Substitutions in a minibinder against a GntR family regulator

The target is a GntR family transcriptional regulator from Gammaproteobacteria.

Target sequence: MDIHLNQNDGVPVYLQIINQVKHLVSSKRLVTDQELPAIRVLAEQILVNPNTVARAYRELEIAGWLYKKRGAGTFVSGKASPLSDSERNRIIDEKIKGLLAEARQMDISITSLINRLKELSLKK

Starting binder, 88 residues: GEIEDIVLDEIYDAIMDIEEEIQEYVAYYLYNNGPMSKKEKEKAKKRFLKRFEKEADEIAAEYGFELSDEEKQEFRNFVINIEDEYFQ

Predicted starting complex, target first:
Amino acid sequence: MDIHLNQNDGVPVYLQIINQVKHLVSSKRLVTDQELPAIRVLAEQILVNPNTVARAYRELEIAGWLYKKRGAGTFVSGKASPLSDSERNRIIDEKIKGLLAEARQMDISITSLINRLKELSLKK
Amino acid sequence: GEIEDIVLDEIYDAIMDIEEEIQEYVAYYLYNNGPMSKKEKEKAKKRFLKRFEKEADEIAAEYGFELSDEEKQEFRNFVINIEDEYFQ
Repeated sequence: MDIHLNQNDGVPVYLQIINQVKHLVSSKRLVTDQELPAIRVLAEQILVNPNTVARAYRELEIAGWLYKKRGAGTFVSGKASPLSDSERNRIIDEKIKGLLAEARQMDISITSLINRLKELSLKK
Repeated sequence: GEIEDIVLDEIYDAIMDIEEEIQEYVAYYLYNNGPMSKKEKEKAKKRFLKRFEKEADEIAAEYGFELSDEEKQEFRNFVINIEDEYFQ
């Protein structure tokens, strides 16, 4: 499983793990019922504390991306659907709040910010 | 080995279960009783840690596996750090 951590981007490591597993599942590089590495195995491969991997796996399980099979390990869920609407909105809202705060500090109007979003969305 | 990886993963899962129970316990206590006293916090921490240690031993025993002293201390520290976060 190819996880690539960026120590310099300010994103907590456990969140990077979560996001990259979601990407692998969404892109079908991890398929339904595929087994993920054991917690310590992944931790050794990507040089992180096993506690961080444990938290990431648990959060992915709660969000419905993974399931555990007792005596066998952790697997990709057949209902590895996107987050619930409320959880998805919560994540996006926090990012938007941060963006609005920075835009306000840089004296960027909400109208200008909206125009920038539209432009970037059209570039893919 | 593969059996060791399975046992350790199940113990990590048990730690995550304990964290969820601690979070729920503290929230319901605060809602129903107000802030916990220092004595009540220490008593609850001790109960959760003891319960985890019993569960970890039971998981290992189920697979015929014996945790190293280092592994036991690592898991104990993980639970203690969780407790310190939630019982502040």

All structures and binding effects here are computed, not measured, and may be mistaken.

1. The first mutant is D13S/E20T/A56K. Binder D13 and E20, on helix 1, both form salt bridges with target R58, and D13 also lies against target K68; A56, on helix 2, has no stable contact. The change is predicted to leave the binder about as potent as the reference, meaning the best design so far, here the starting one. S13 stays against K68, T20 only grazes R58 and K56 makes no lasting contact. Binder E10 gains a salt bridge to K68, which may offset the losses.

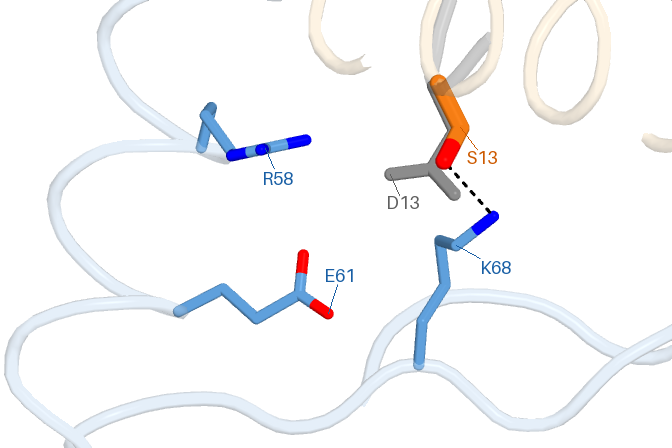
D13S near target R58, E61 and K68, with the old side chain gray, the new one orange and target residues blue. Throughout, dashed lines are the polar contacts of just the one model drawn; the text goes by what most predictions agree on, which may be fewer bonds.

2. In M16Q/E74K/I82W, the helix 1 methionine rests against target R55 and R58, while on helix 3 E74 pairs with target R40 and I82 brushes R55. Against the target, this makes for a far worse predicted binder, with no reliable bound structure. A polar residue at 16, a positive charge facing R40 and extra bulk at 82 could each contribute.

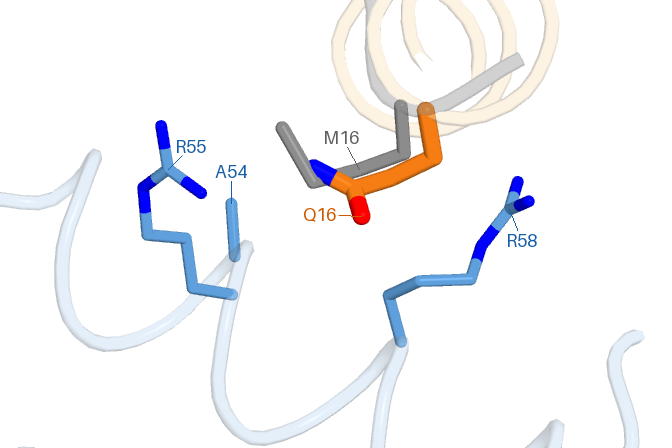
M16Q, overlaid on the reference pose, with target A54, R55 and R58.

3. E71D shortens a helix 3 acid that forms a salt bridge with target R40. For this mutant, the predicted strength of binding grows, and it becomes the reference. D71 keeps the bridge, and binder Y12 now packs against R40 and hydrogen bonds to it. The shorter acid may hold the arginine where the tyrosine can reach it.

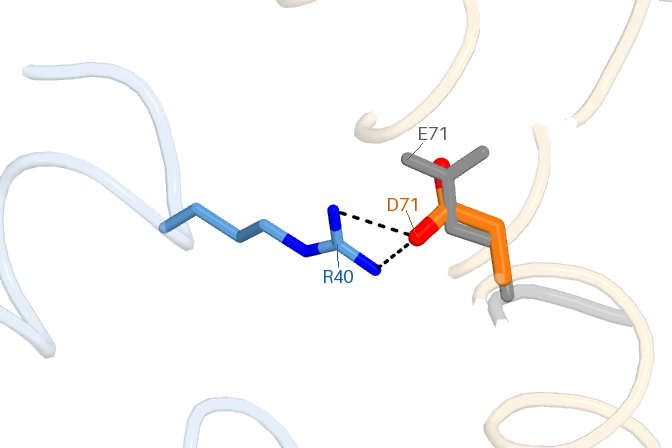
E71D with target R40.

4. E4N/M16H/E85A alters E4, which has no stable contact, M16, which lies on target R55 and R58, and E85, which just reaches R55. In silico, it should lower affinity sharply, and no dependable pose emerges. I suspect H16, since a rigid, polar ring is a poor stand-in for a flexible methionine against the aliphatic stems of arginines, but it is not tested alone.

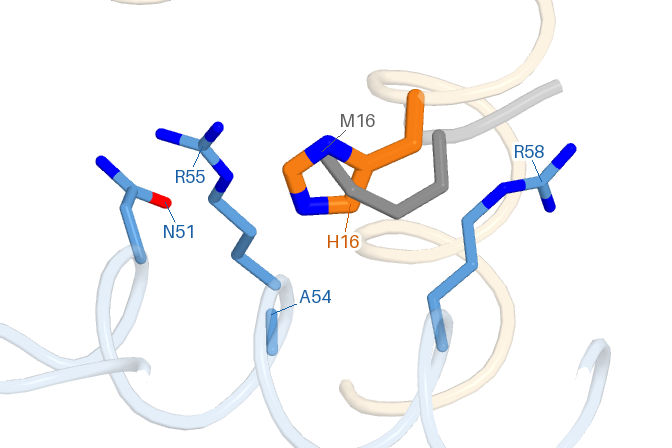
M16H with target N51, A54, R55 and R58.

5. In L8M/D17E/E62Q, binder L8 packs against target R40, D17 pairs with target R58, and E62, on helix 2, pairs with target R70. Given these substitutions, modelled binding stays about level. M8 preserves the nonpolar contact, but E17 and Q62 hardly reach their partners, and binder D13 also lets go of R58. These salt bridges seem dispensable, perhaps because water competes well for exposed charges.

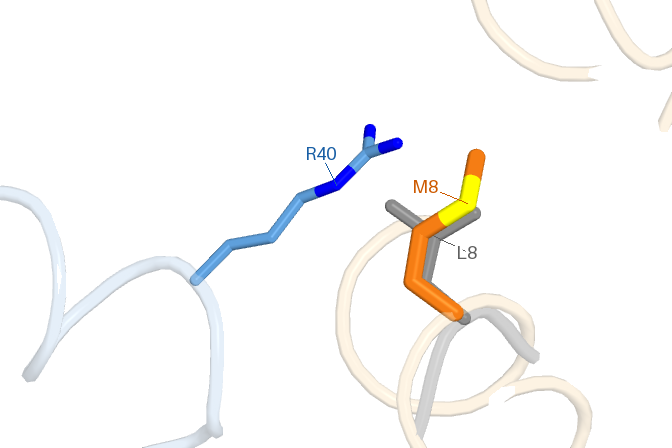
L8M with target R40.

6. D9I/M16Q/D71R replaces binder D9, which sits against target A38 and I39 and hydrogen bonds to the I39 backbone, along with M16 on target R55 and R58 and the acid paired with target R40. The predicted interface is likely far worse than that of the reference, and the binder cannot be placed with confidence. Isoleucine cannot accept the hydrogen bond, R71 would face a like charge, and Q16 is polar, so the blame cannot be apportioned.

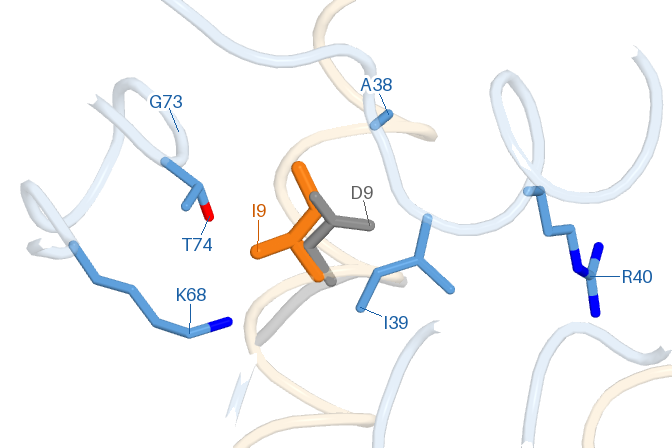
D9I, overlaid on the reference pose, with target A38, I39, R40 and K68.

7. M16Y/D71W/F75K changes the methionine on target R55 and R58, the aspartate bridging to target R40, and a phenylalanine that skims R40. By prediction, it may render the binder much less potent than the reference. There is no trustworthy pose to inspect. Plausibly the tyrosine fits poorly at 16, while the surface near R40 suffers from losing an acid and gaining a base.

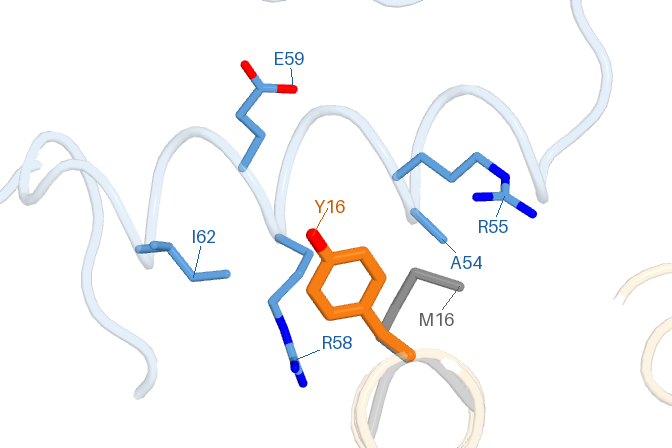
M16Y, overlaid on the reference pose, with target A54, R55, R58, E59 and I62.

8. D13N removes the charge from a residue that, in this reference, bridges to target R58 and K68 but also sits near the acidic target E61. Against the target, it makes for an essentially unchanged predicted binder. N13 keeps the backbone hydrogen bond to R58 and the packing against K68. Losing the attractions may be balanced by losing the repulsion.

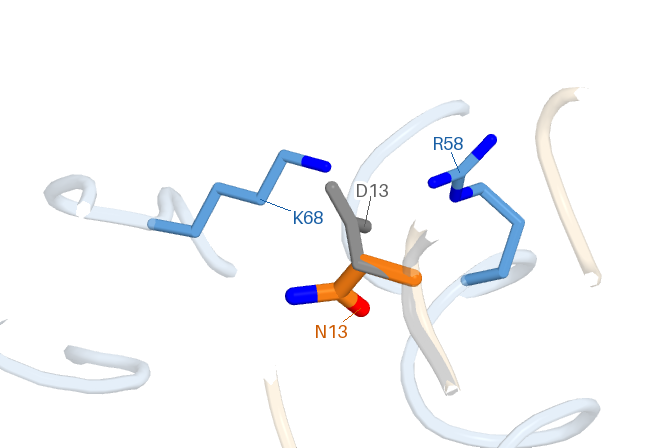
D13N with target R58 and K68, the reference overlaid on the new pose.

9. D13Y/M16W/I82M alters the aspartate between target R58 and K68, the methionine on target R55 and R58, and an isoleucine at the edge of R55. For this mutant, the computed strength of binding shrinks greatly. Y13 reaches target I39, K68 and T74, W16 covers A54, R55 and R58, and M82 makes no stable contact. However, binder Y12 loses its packing on target R40, and binder E19 its bridge to R55. Two large rings on one face of helix 1 may disturb how it seats.

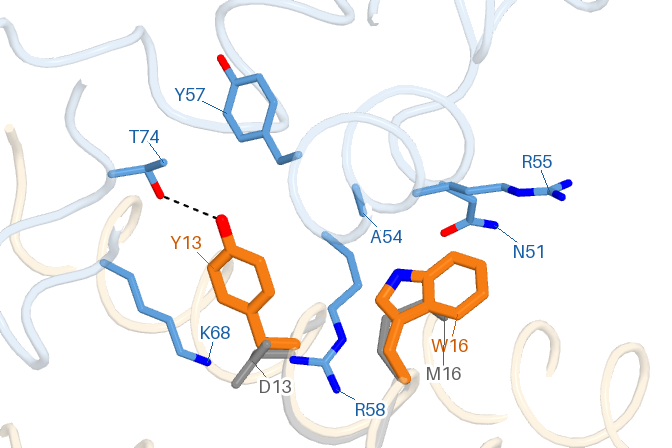
D13Y and M16W with target A54, R55, R58, K68 and T74, the reference overlaid on the new pose.

10. In Y12H/D13S/E20R, the tyrosine lies against target I39, R40, P50 and A54 and hydrogen bonds to R40, while both acids pair with target R58. In silico, affinity should fall steeply, and no convincing complex forms. Since S13 was tolerated in mutant 1, the likelier causes are the smaller, more polar H12 on a largely nonpolar patch and R20 facing another arginine.

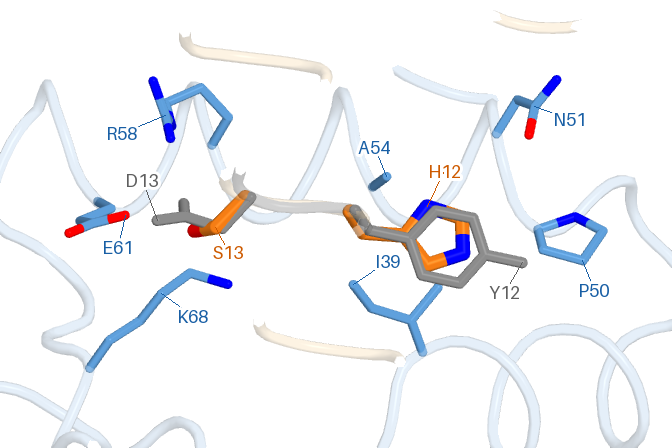
Y12H and D13S, overlaid on the reference pose, with target I39, P50, A54, R58 and K68.

11. L8K puts a lysine in place of the leucine that packs against target R40. Given this one substitution, predicted binding drops heavily. K8 brings a positive charge close to R40, which loses its contacts with binder Y12 and D71 and pairs with binder D5 instead. Repulsion probably pushes the arginine out of position, which fits the tolerance of an uncharged methionine here.

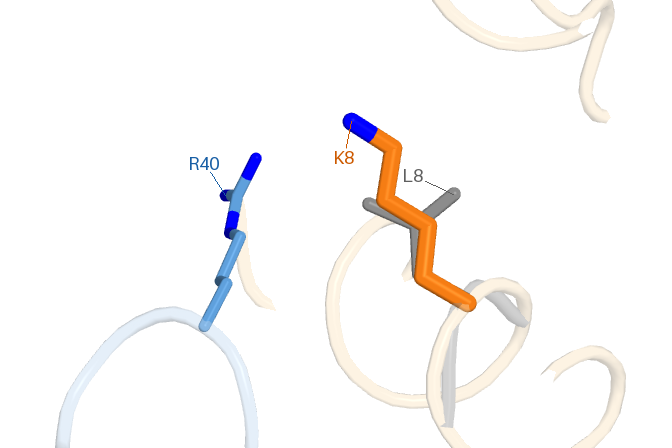
L8K with target R40, the reference overlaid on the new pose.

12. In E2R/E19D/Y86H, only E19 has a stable contact to begin with, a salt bridge to target R55; E2 and Y86 lie near the binder's two ends. The modelled interface is likely better than that of the reference, and this mutant takes its place. R2 forms a salt bridge with target E35 and a hydrogen bond to the backbone of target A72, while D19 and H86 have no steady partner. The new contacts are an appealing explanation, though three residues change together.

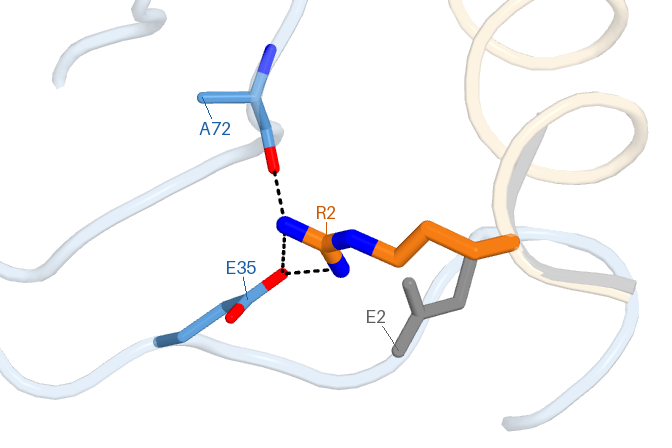
E2R with target E35 and A72.

13. E4K reverses the charge of a helix 1 residue with no stable target contact. It is predicted to render the binder less potent than the reference. K4 comes close to target R40, so repulsion is again the likely cause. Farther away, binder F78 gains contact with target N49, and binder E85 loses a bridge to target R55 that this reference has.

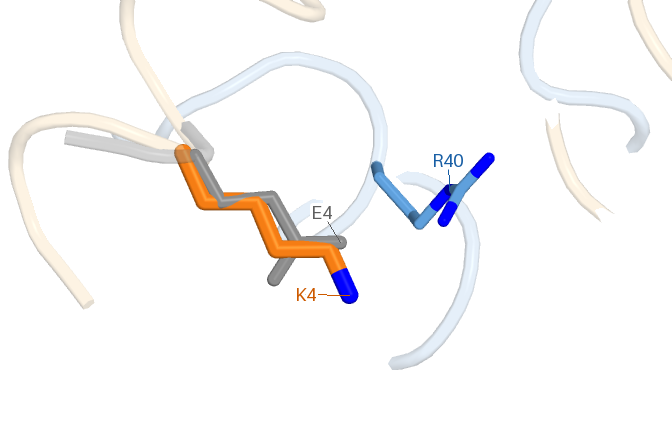
E4K with target R40.

14. E4K/L8F/Q23I combines the same charge reversal with changes to L8, which lies on target R40, and Q23, which has no steady contact. Against the target, this makes for a worse predicted binder. K4 again approaches R40, F8 keeps the packing, and I23 stays clear. E4K alone could account for the decline, so there is no clear evidence against phenylalanine at 8.

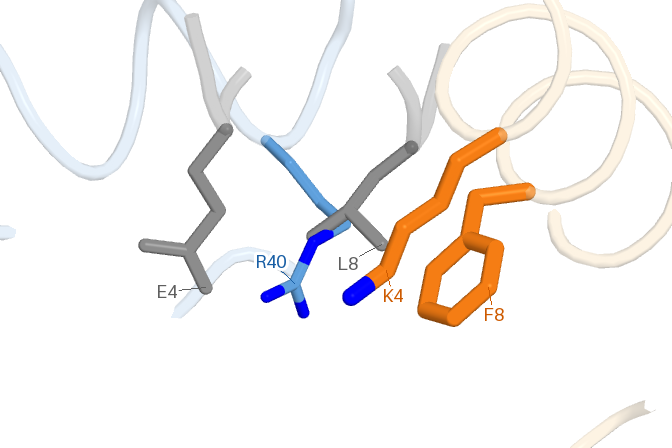
L8F and E4K with target R40.

15. In Y63F/E74Q/F78W, binder Y63 touches target G71 and hydrogen bonds to its backbone, E74 pairs with target R40, and F78 rests on target N51. For this mutant, the predicted strength of binding shrinks severely. F63 still touches G71 but has no hydroxyl to offer, and Q74 barely reaches R40. W78 extends onto target A54, which binder M16 no longer touches, and binder E85 parts from target R55. Lost polar contacts and crowding by the indole are both plausible causes.

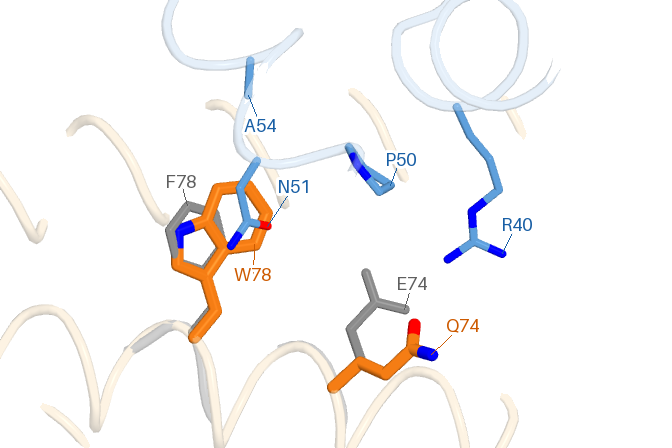
F78W and E74Q with target R40, P50, N51 and A54, the reference overlaid on the new pose.

16. D13S, now alone, replaces the aspartate that bridges to target R58 and K68 near target E61. In silico, it should not appreciably alter affinity. S13 keeps the backbone hydrogen bond to R58, also bonds to it through the side chain, and still lies against K68. As with asparagine, a small neutral polar residue appears sufficient.

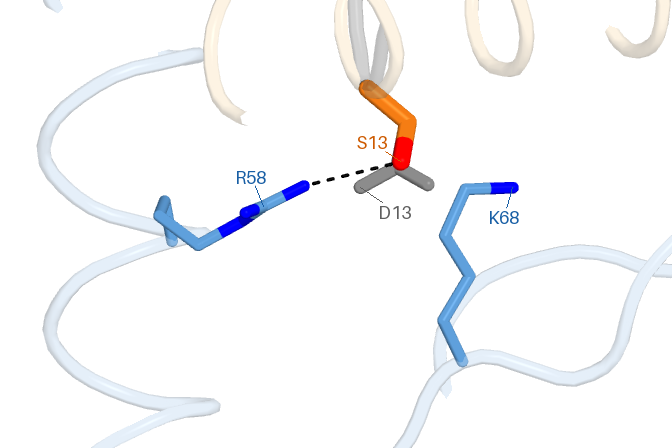
D13S with target R58 and K68, the reference overlaid on the new pose.

17. D13S/E20T/E74D alters two acids paired with target R58 and one paired with target R40. Given all three, computed binding stays roughly level. S13 hydrogen bonds to R58, but T20 and D74 make no stable contact, and binder Y12 loses its hydrogen bond to R40 and its packing on target P50. The contacts do not explain this tolerance. It suggests that the bridge lost at 74 does not by itself account for mutant 15, and that the Y12 hydrogen bond is not essential.

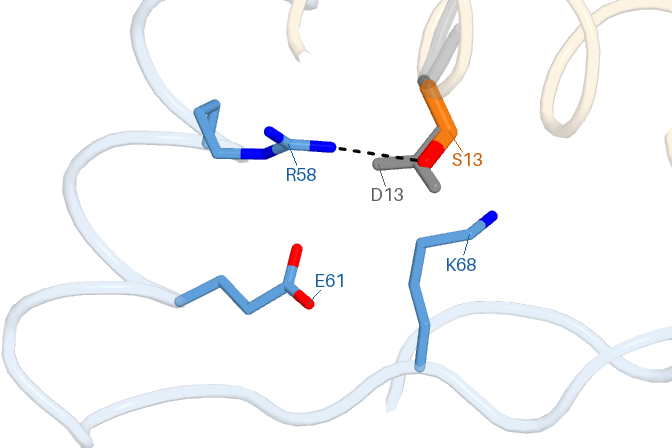
D13S with target R58, E61 and K68.

18. Y28E/R51K/N81E changes one residue on each binder helix, none in steady contact with the target. The predicted interface is likely better than that of the reference, and this mutant becomes the new one. E81 forms a salt bridge with target R55, while E28 and K51 remain without partners. That bridge is the most direct explanation, although it is not isolated, and the added negative charge may help generally against this basic surface.

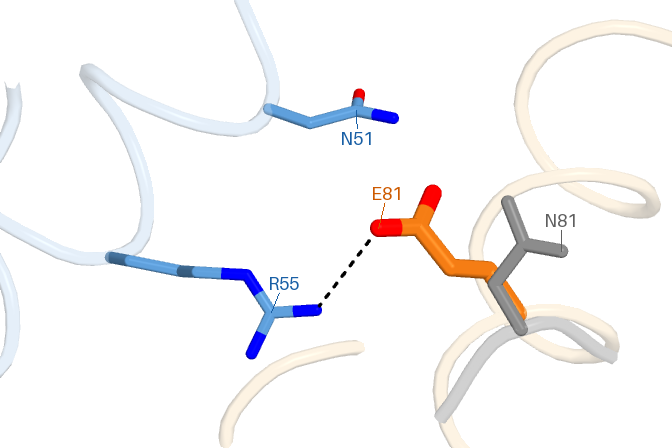
N81E with target N51 and R55.

19. R2H replaces the arginine that pairs with target E35 and hydrogen bonds to the backbone of target A72. It is expected to leave the binder about as potent as the reference. H2 gives up both interactions and only brushes A72. They therefore seem to matter little here, which cautions against crediting them with the gain in mutant 12.

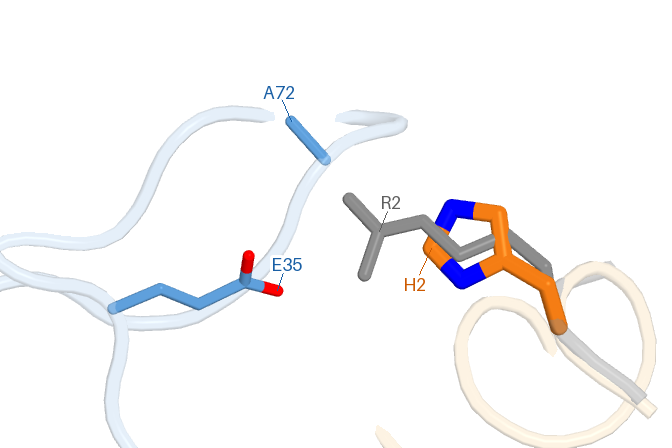
R2H with target E35 and A72.

The best design overall is mutant 18, which carries E2R/E19D/Y28E/R51K/E71D/N81E/Y86H relative to the start. It is predicted to bind far better than the starting binder, and its interface is modelled with confidence.

Final sequence: GRIEDIVLDEIYDAIMDIDEEIQEYVAEYLYNNGPMSKKEKEKAKKRFLKKFEKEADEIAAEYGFELSDEDKQEFRNFVIEIEDEHFQ

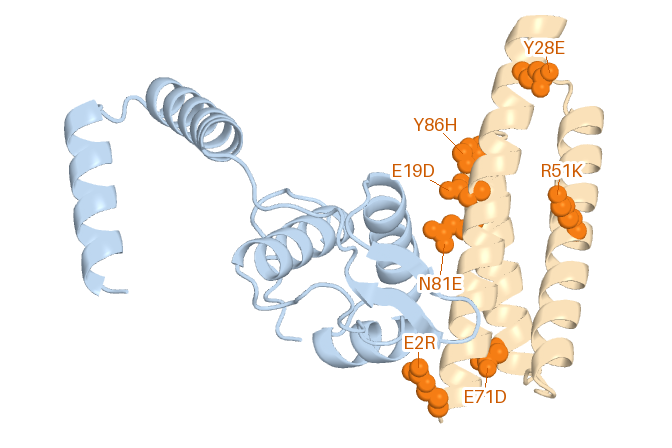
The final complex, with the target pale blue, the binder pale orange and side chains that differ from the start as orange spheres.

For this target, the predictions favor a binder that lays uncharged side chains against its arginines and places acids nearby. Helix 1 carries the center of the interface. Position 8 suits a nonpolar residue such as leucine or methionine against target R40. Binder D9 meets the backbone of target I39, and Y12 covers target I39 and A54; both are worth keeping, though each was changed only in combination. Methionine is the safest choice at 16, against target R55 and R58: every replacement, polar or aromatic, came in a much weaker predicted binder, always with other substitutions. Position 13 accepts aspartate, asparagine or serine.

On helix 3, the predictions favor aspartate over glutamate at 71, facing target R40, and probably an acid at 81, facing target R55. Binder F78 and, on helix 2, Y63 are prudent to retain. The salt bridges from binder positions 2, 17, 20, 62 and 74 appear more expendable. The clearest thing to avoid is positive charge near target R40, as lysine at 4 or 8 shows on its own; large rings at 13, 16 or 78 are also suspect, on less direct evidence.